Interviewer: What chemical problem does this site pose?

Designer: The target is ferredoxin, a small iron-sulfur protein that carries electrons. The site mixes greasy patches with many acidic side chains and exposed backbone. A binder has to cover the grease, answer the negative charge and satisfy the backbone polar groups, all at once. Every structure and outcome we discuss is computed by a model that scores the interface; none is measured.

Interviewer: Here are the sequences. The target is ferredoxin: MADLSLKWKQNMHGKMFVDQSCIACDACVLAAPDNFKMDEDEGHAFVSKQPASAEEEAACKEAMDGCPVEAIGDFGEQEEA
The starting design is an antibody Fv, heavy chain then light chain: VH: QVQLQQSGPGLVKPSGTLSLTCAVSGASSSIGTYDSWVRQSPGRGLEWIGGILFIGDTYYSPSLKSRVTMSVDQPKNQFSLHLTSVTAADTAVYYCARWDRGPAYWGQGTLVTVSS VL: DIQLTQSPSSLSVSVGDRVTITCRASQAVIGMMAWYQQKPGKAPKLLLYAISKLQSGVPSRFSGSGSGTDFTLTISSLQPEDFATYYCQHFNRISFFGGGTKVEIK
I use H: and L: for the binder's chains, numbered sequentially along each. The first trial is L:A50S + L:R93Y. What do the old residues do?

Designer: L:Ala50 only grazes target Cys25, Asp26 and Leu30. L:Arg93 does much more: its side chain hydrogen-bonds to the backbone of target Asp65 and Cys67 and forms a salt bridge with Glu70, while its own backbone hydrogen-bonds to Pro68.

With both substitutions, the modelled interface deteriorates sharply, so the starting design stays the reference. L:Ser50 now packs against Asp26, but L:Tyr93 keeps only its packing on Glu70. H:Tyr59 also loses its hydrogen bond to Glu70. A likely factor is that tyrosine has no positive charge to offer Glu70, though the pair isn't separated here.

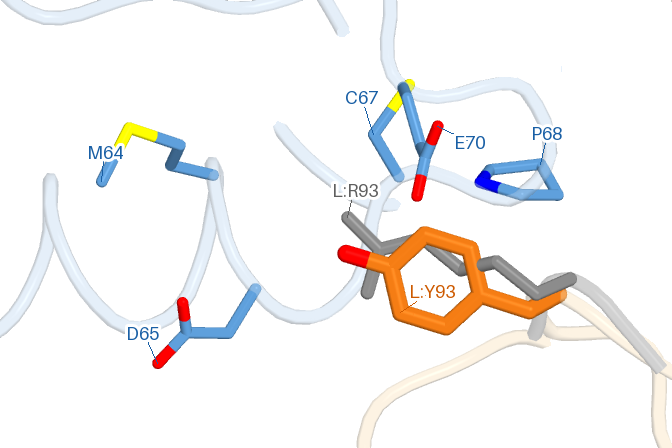
L:R93Y, with the old side chain in gray, the new one in orange and target residues Met64, Asp65, Cys67, Pro68 and Glu70 in blue. Throughout, dashed lines are the polar contacts of just the one model drawn; the discussion ignores those that don't recur across predictions.

Interviewer: Next, H:I31V + L:I94D. What is at stake?

Designer: H:Ile31 packs on target Leu6 and Gln20. L:Ile94 has no steady contact with the target.

The pair ranks higher than the reference and is carried forward. H:Val31 still packs on Gln20 but no longer steadily on Leu6, and L:Asp94 touches nothing steadily. The contacts don't explain the gain, and neither substitution can claim it alone.

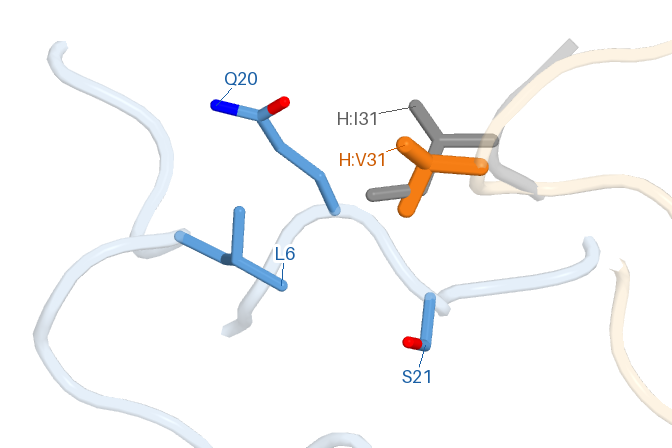
H:I31V beside target residues Leu6, Gln20 and Ser21.

Interviewer: On that new reference, L:N92H is tried. What does the asparagine do?

Designer: L:Asn92 packs on target Gly66, and its side chain hydrogen-bonds to the backbone of Asp65.

The substitution is predicted to be deleterious, and the reference stands. L:His92 actually keeps both contacts. The change shows up next door, where L:Arg93 loses its backbone hydrogen bond with Pro68. Perhaps the bulkier ring shifts the loop slightly.

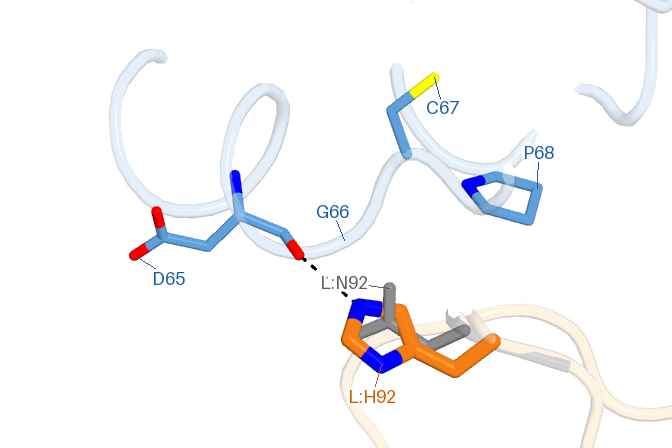
L:N92H beside target residues Asp65, Gly66, Cys67 and Pro68.

Interviewer: Now L:R93H, by itself. What does the arginine hold in this reference?

Designer: Its side chain hydrogen-bonds to the backbone of target Met64 and Cys67 and packs on Glu70. Its backbone hydrogen-bonds to Pro68.

This single substitution is predicted to destabilize the complex severely, so it is dropped. L:His93 makes only slight contact with Asp65, Cys67, Pro68 and Glu70. H:Tyr59 and L:Asn92 each lose a hydrogen bond too. Histidine is probably too short to reach what arginine reaches.

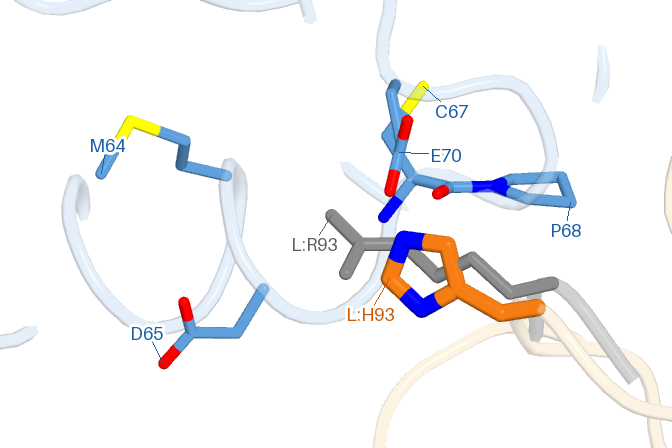
L:R93H beside target residues Met64, Asp65, Cys67, Pro68 and Glu70.

Interviewer: The heavy chain follows, with H:D57N + H:Y59E. Which of the two old residues touches the target?

Designer: Only H:Tyr59. It packs on target Val69 and Glu70, and its side chain hydrogen-bonds to the backbone of Val69 and to Glu70. H:Asp57 has no steady contact.

The altered design is predicted to bind far more weakly, and the reference is kept. H:Glu59 holds no steady contact, nor does H:Asn57. The probable reason is charge: an acid at position 59 faces the acidic Glu70 and gives up the aromatic ring.

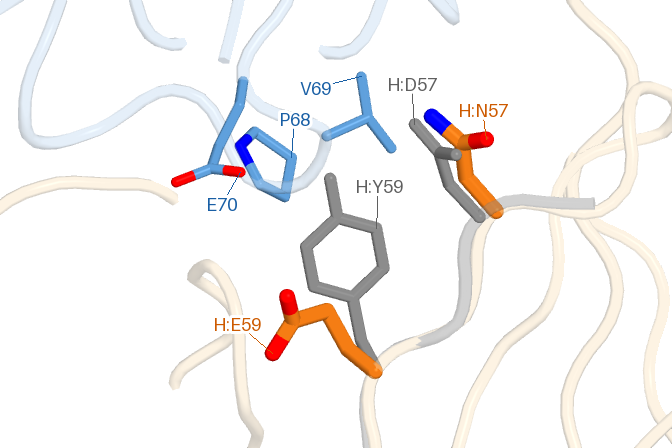
H:Y59E and H:D57N beside target residues Pro68, Val69 and Glu70.

Interviewer: Then two arginines change together, H:R101S + L:R93G. What do they contribute?

Designer: H:Arg101 forms a salt bridge with target Glu40 and hydrogen-bonds to its backbone. L:Arg93 has the contacts I listed for the previous histidine trial.

The double change ranks lower, and the reference holds. H:Ser101 finds a new partner, packing on Gly43 and hydrogen-bonding to its backbone. L:Gly93 retains the backbone hydrogen bond with Pro68, but has no side chain to do the rest. The loss of two positive charges against an acidic surface is a plausible cause, with the blame unassigned between them.

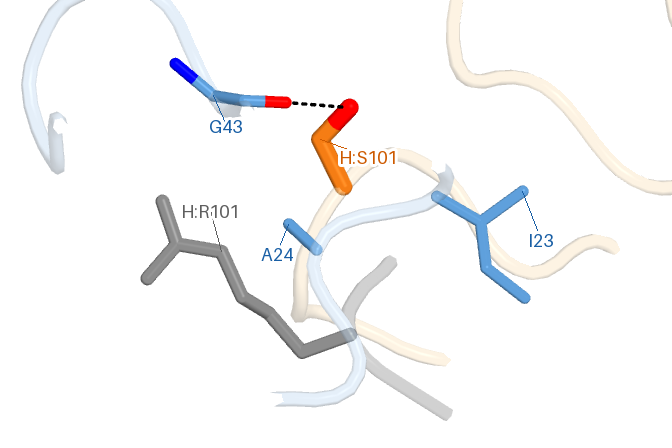
H:R101S, with the old binder laid onto the new pose, beside target residues Ile23, Ala24 and Gly43.

Interviewer: Back to light-chain position 92, this time with L:N92S. Is the starting point the same?

Designer: Yes: L:Asn92 packs on target Gly66 and hydrogen-bonds to the backbone of Asp65.

The modelled interface deteriorates, and serine is not adopted. L:Ser92 still packs on Gly66 but loses the hydrogen bond to Asp65. L:Arg93 again gives up its backbone hydrogen bond with Pro68. Serine is polar but shorter, so it may simply fall short of Asp65.

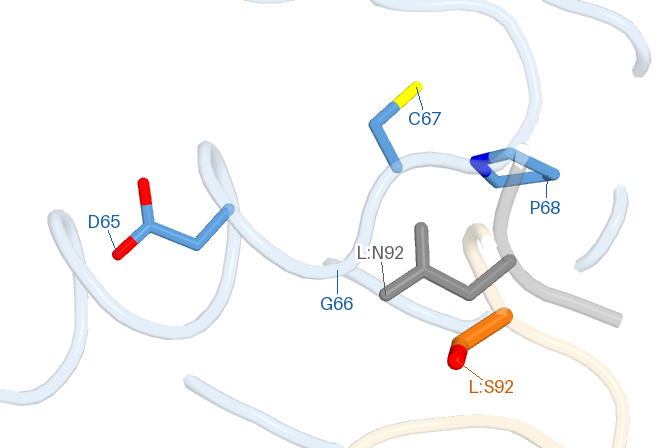
L:N92S beside target residues Asp65, Gly66, Cys67 and Pro68.

Interviewer: Next come two tyrosines, H:Y34D + H:Y59D. What do they cover?

Designer: H:Tyr34 packs on target Ile23 and Val69. H:Tyr59 packs on Val69 and Glu70, with its hydrogen bonds to both.

The outcome is strongly deleterious by prediction, and the reference is unchanged. The model settles on no trustworthy placement, so there are no new contacts to interpret. Swapping two aromatic rings for small acids plausibly costs greasy cover and adds unwelcome negative charge, but the trial can't divide the damage.

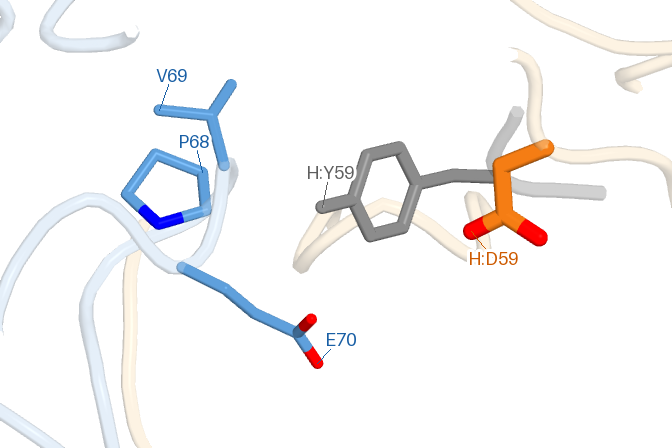
H:Y59D beside target residues Pro68, Val69 and Glu70.

Interviewer: A larger aromatic comes next: L:F91W. What does the phenylalanine touch?

Designer: L:Phe91 packs on target Pro68.

The tryptophan version is predicted to bind more weakly, and phenylalanine stays. L:Trp91 merely grazes Pro68. Both side chains are aromatic, so size is the likelier issue: the bigger ring system may not fit this spot.

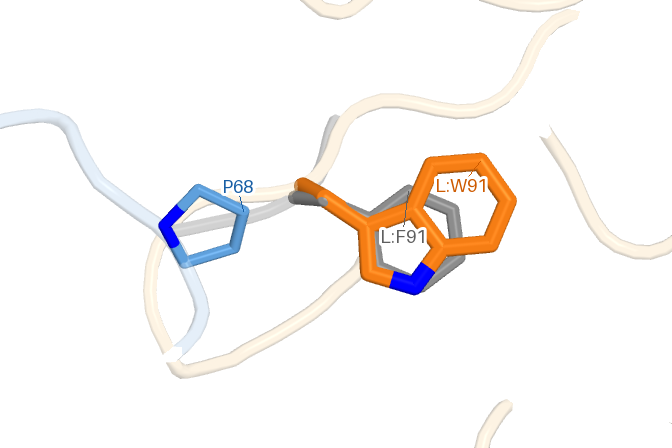
L:F91W beside target residue Pro68.

Interviewer: What about H:G32R + L:R93K, which adds one positive charge and keeps another?

Designer: H:Gly32 lies lightly against target Gln20, Ser21, Cys22 and Ile23. L:Arg93 still hydrogen-bonds to the backbone of Met64 and Cys67, pairs backbone to backbone with Pro68, and packs on Glu70.

The combination ranks much lower, and neither substitution is kept. H:Arg32 does gain contacts, packing on Ser21 and hydrogen-bonding to the backbone of Glu42 and Gly43. L:Lys93, however, only skims Asp65, Gly66, Cys67 and Glu70. Lysine keeps the charge but not arginine's contacts, which suggests charge alone may not be enough. The effect of H:Arg32 can't be isolated.

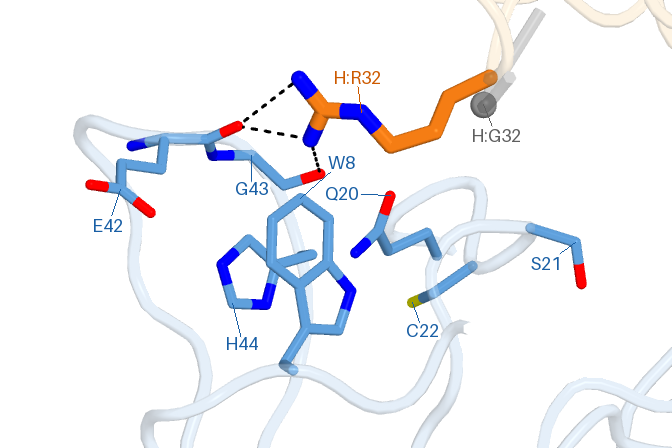
H:G32R beside target residues Trp8, Gln20, Ser21, Cys22, Glu42, Gly43 and His44.

Interviewer: L:M33F is next. Does the methionine reach the target?

Designer: No, L:Met33 has no steady contact with it.

The substitution is nevertheless predicted to be beneficial, and L:Phe33 joins the reference. The phenylalanine makes no steady contact either. Around it, H:Arg101 packs on target Gly43, L:Tyr49 on Cys25 and L:Ala50 on Asp26, while L:Arg93 loses its hydrogen bonds to the backbone of Met64 and Cys67. Any benefit must be indirect, perhaps through the larger ring supporting its neighbours within the binder.

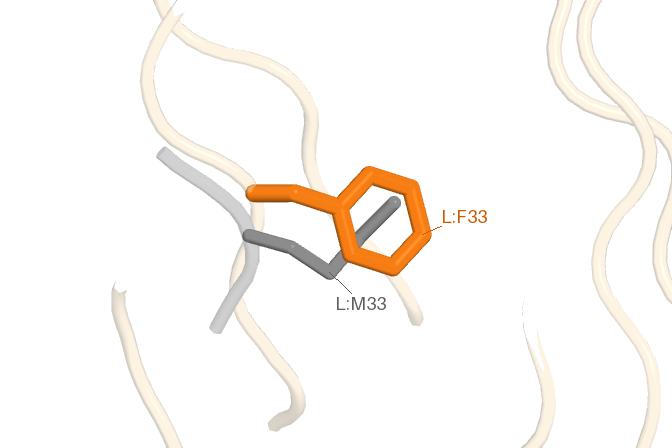
L:M33F, with no target residue close enough to be drawn.

Interviewer: With that in place, H:V31S + H:D57N is tried. What does the valine touch now?

Designer: H:Val31 packs on target Trp8 and Gln20. H:Asp57 remains out of steady contact.

The pair is predicted to destabilize the complex, so the reference keeps its valine and aspartate. H:Ser31 packs on Gln20 and hydrogen-bonds to its backbone, but its contact with Trp8 is gone. H:Asn57 touches nothing steadily. Small, polar serine probably suits the greasy Trp8 less well than valine, although H:D57N is mixed into the result.

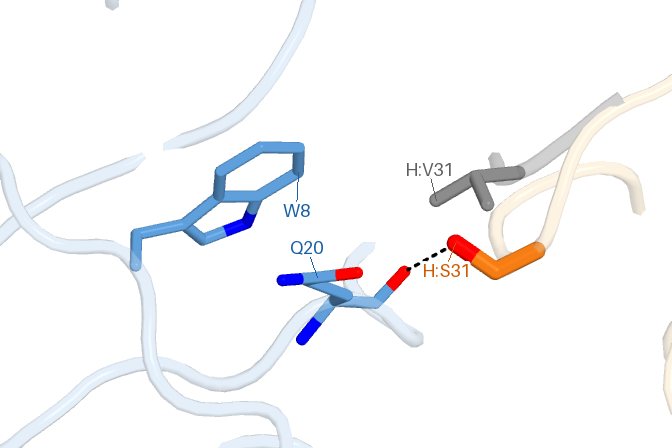
H:V31S beside target residues Trp8 and Gln20.

Interviewer: Another pair spans both chains: H:L53E + L:N92I. What are the old roles?

Designer: H:Leu53 packs on target Val69. L:Asn92 packs on Gly66 and hydrogen-bonds to the backbone of Asp65.

The modelled interface suffers a large deterioration, and the reference remains. H:Glu53 still packs on Val69 and adds a hydrogen bond to Ser21. L:Ile92 packs on Gly66 without the hydrogen bond to Asp65, which its hydrocarbon side chain cannot make. H:Trp99 also loses its hydrogen bond to the backbone of Ile23. Extra negative charge at position 53 may hurt as well; the two effects are not separated.

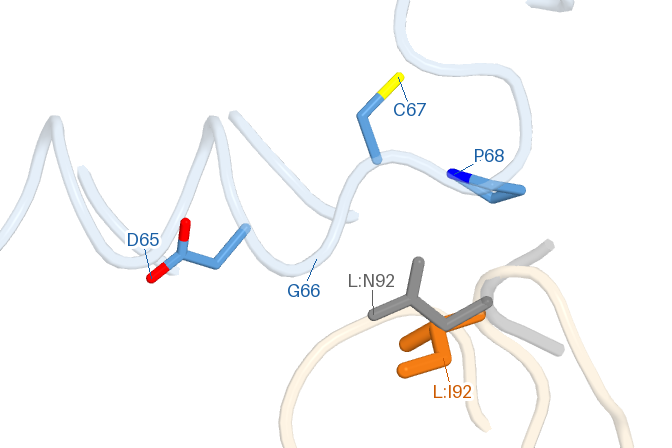
L:N92I beside target residues Asp65, Gly66, Cys67 and Pro68.

Interviewer: L:R93H returns, now on the updated reference. Has the arginine's role changed?

Designer: Somewhat. L:Arg93 now hydrogen-bonds to the backbone of target Asp65 and forms a salt bridge with Glu70, on which it also packs. Its backbone still pairs with Pro68.

Histidine again ranks lower, though the drop is less severe than before, and arginine stays. L:His93 preserves the backbone hydrogen bond with Pro68 and loses the side-chain contacts. Histidine is shorter and more weakly basic, so it is a poor stand-in for the salt bridge.

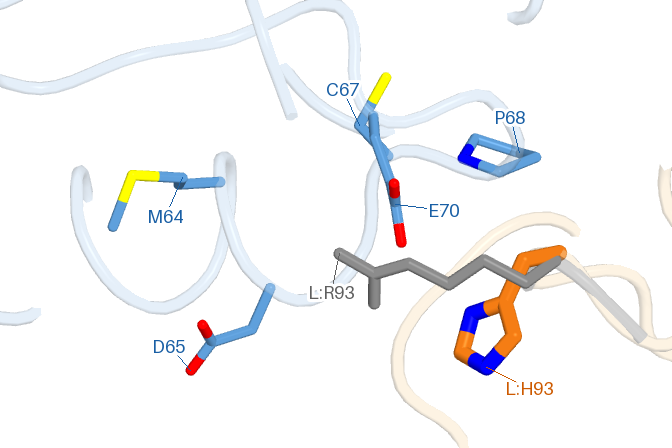
L:R93H on the updated reference, beside target residues Met64, Asp65, Cys67, Pro68 and Glu70.

Interviewer: And H:I55L + H:A104E?

Designer: H:Ile55 packs on target Ser21, while H:Ala104 has no steady contact.

Together they are predicted to stabilize the complex, and both enter the reference. H:Leu55 packs on Gln20 instead of Ser21, and H:Glu104 touches nothing steadily. That small shift in packing hardly accounts for the gain, and the credit stays shared.

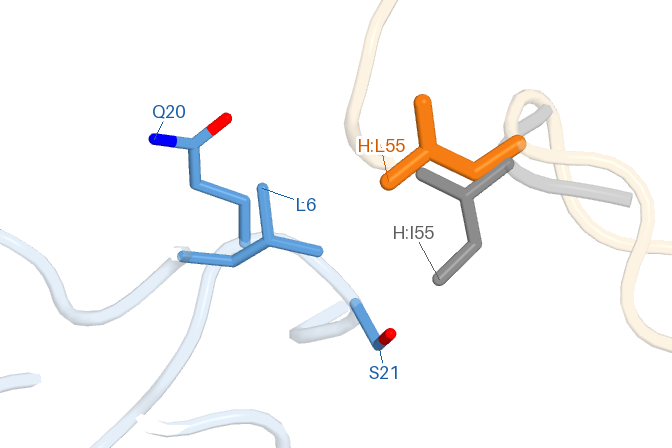
H:I55L beside target residues Leu6, Gln20 and Ser21.

Interviewer: Which design is best overall, then?

Designer: The reference as it now stands. It carries H:I31V, H:I55L, H:A104E, L:M33F and L:I94D, and it ranks far higher than the starting design by prediction. Whether it truly binds is unknown. Its sequence is: VH: QVQLQQSGPGLVKPSGTLSLTCAVSGASSSVGTYDSWVRQSPGRGLEWIGGILFLGDTYYSPSLKSRVTMSVDQPKNQFSLHLTSVTAADTAVYYCARWDRGPEYWGQGTLVTVSS VL: DIQLTQSPSSLSVSVGDRVTITCRASQAVIGMFAWYQQKPGKAPKLLLYAISKLQSGVPSRFSGSGSGTDFTLTISSLQPEDFATYYCQHFNRDSFFGGGTKVEIK

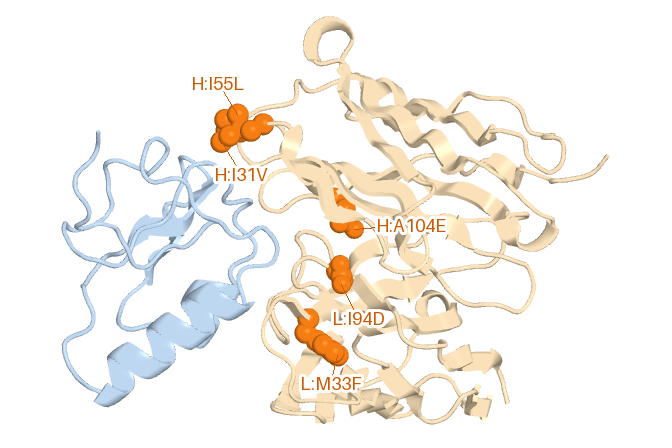
The whole final complex, target in pale blue and binder in pale orange, with side chains that differ from the start shown as orange spheres.

Interviewer: What does this target want from a binder?

Designer: The predictions favor arginine at L:93 above all. Tyrosine, histidine, glycine and lysine all rank lower there, and histidine does so alone, twice. Its side chain meets the acidic Glu70 and nearby backbone, and positive charge without the same reach seems insufficient.

Next to it, L:92 favors asparagine, which hydrogen-bonds to the backbone of Asp65; histidine and serine each rank lower alone. L:91 favors phenylalanine against Pro68, with tryptophan apparently too large.

On the heavy chain, H:59 favors tyrosine, which packs on Val69 and hydrogen-bonds to Glu70. Both acids tried there fare very badly, though always with a partner substitution. Keeping tyrosine at H:34, leucine at H:53 and arginine at H:101 also looks sensible, on evidence from paired changes only. H:31 seems to prefer a small greasy side chain to serine, with the same caveat.

H:Trp99, which meets Ile23 and Cys25, and L:Lys53, which forms salt bridges with Asp26 and Glu40, look important in the final model, but neither is ever varied.

What should be avoided is acid placed directly against this acidic surface. Acids at L:94 and H:104, out of steady contact, arrive with improvements, so the warning concerns the contact positions. And L:Phe33 shows that a residue which never steadily touches the target can still matter to the prediction.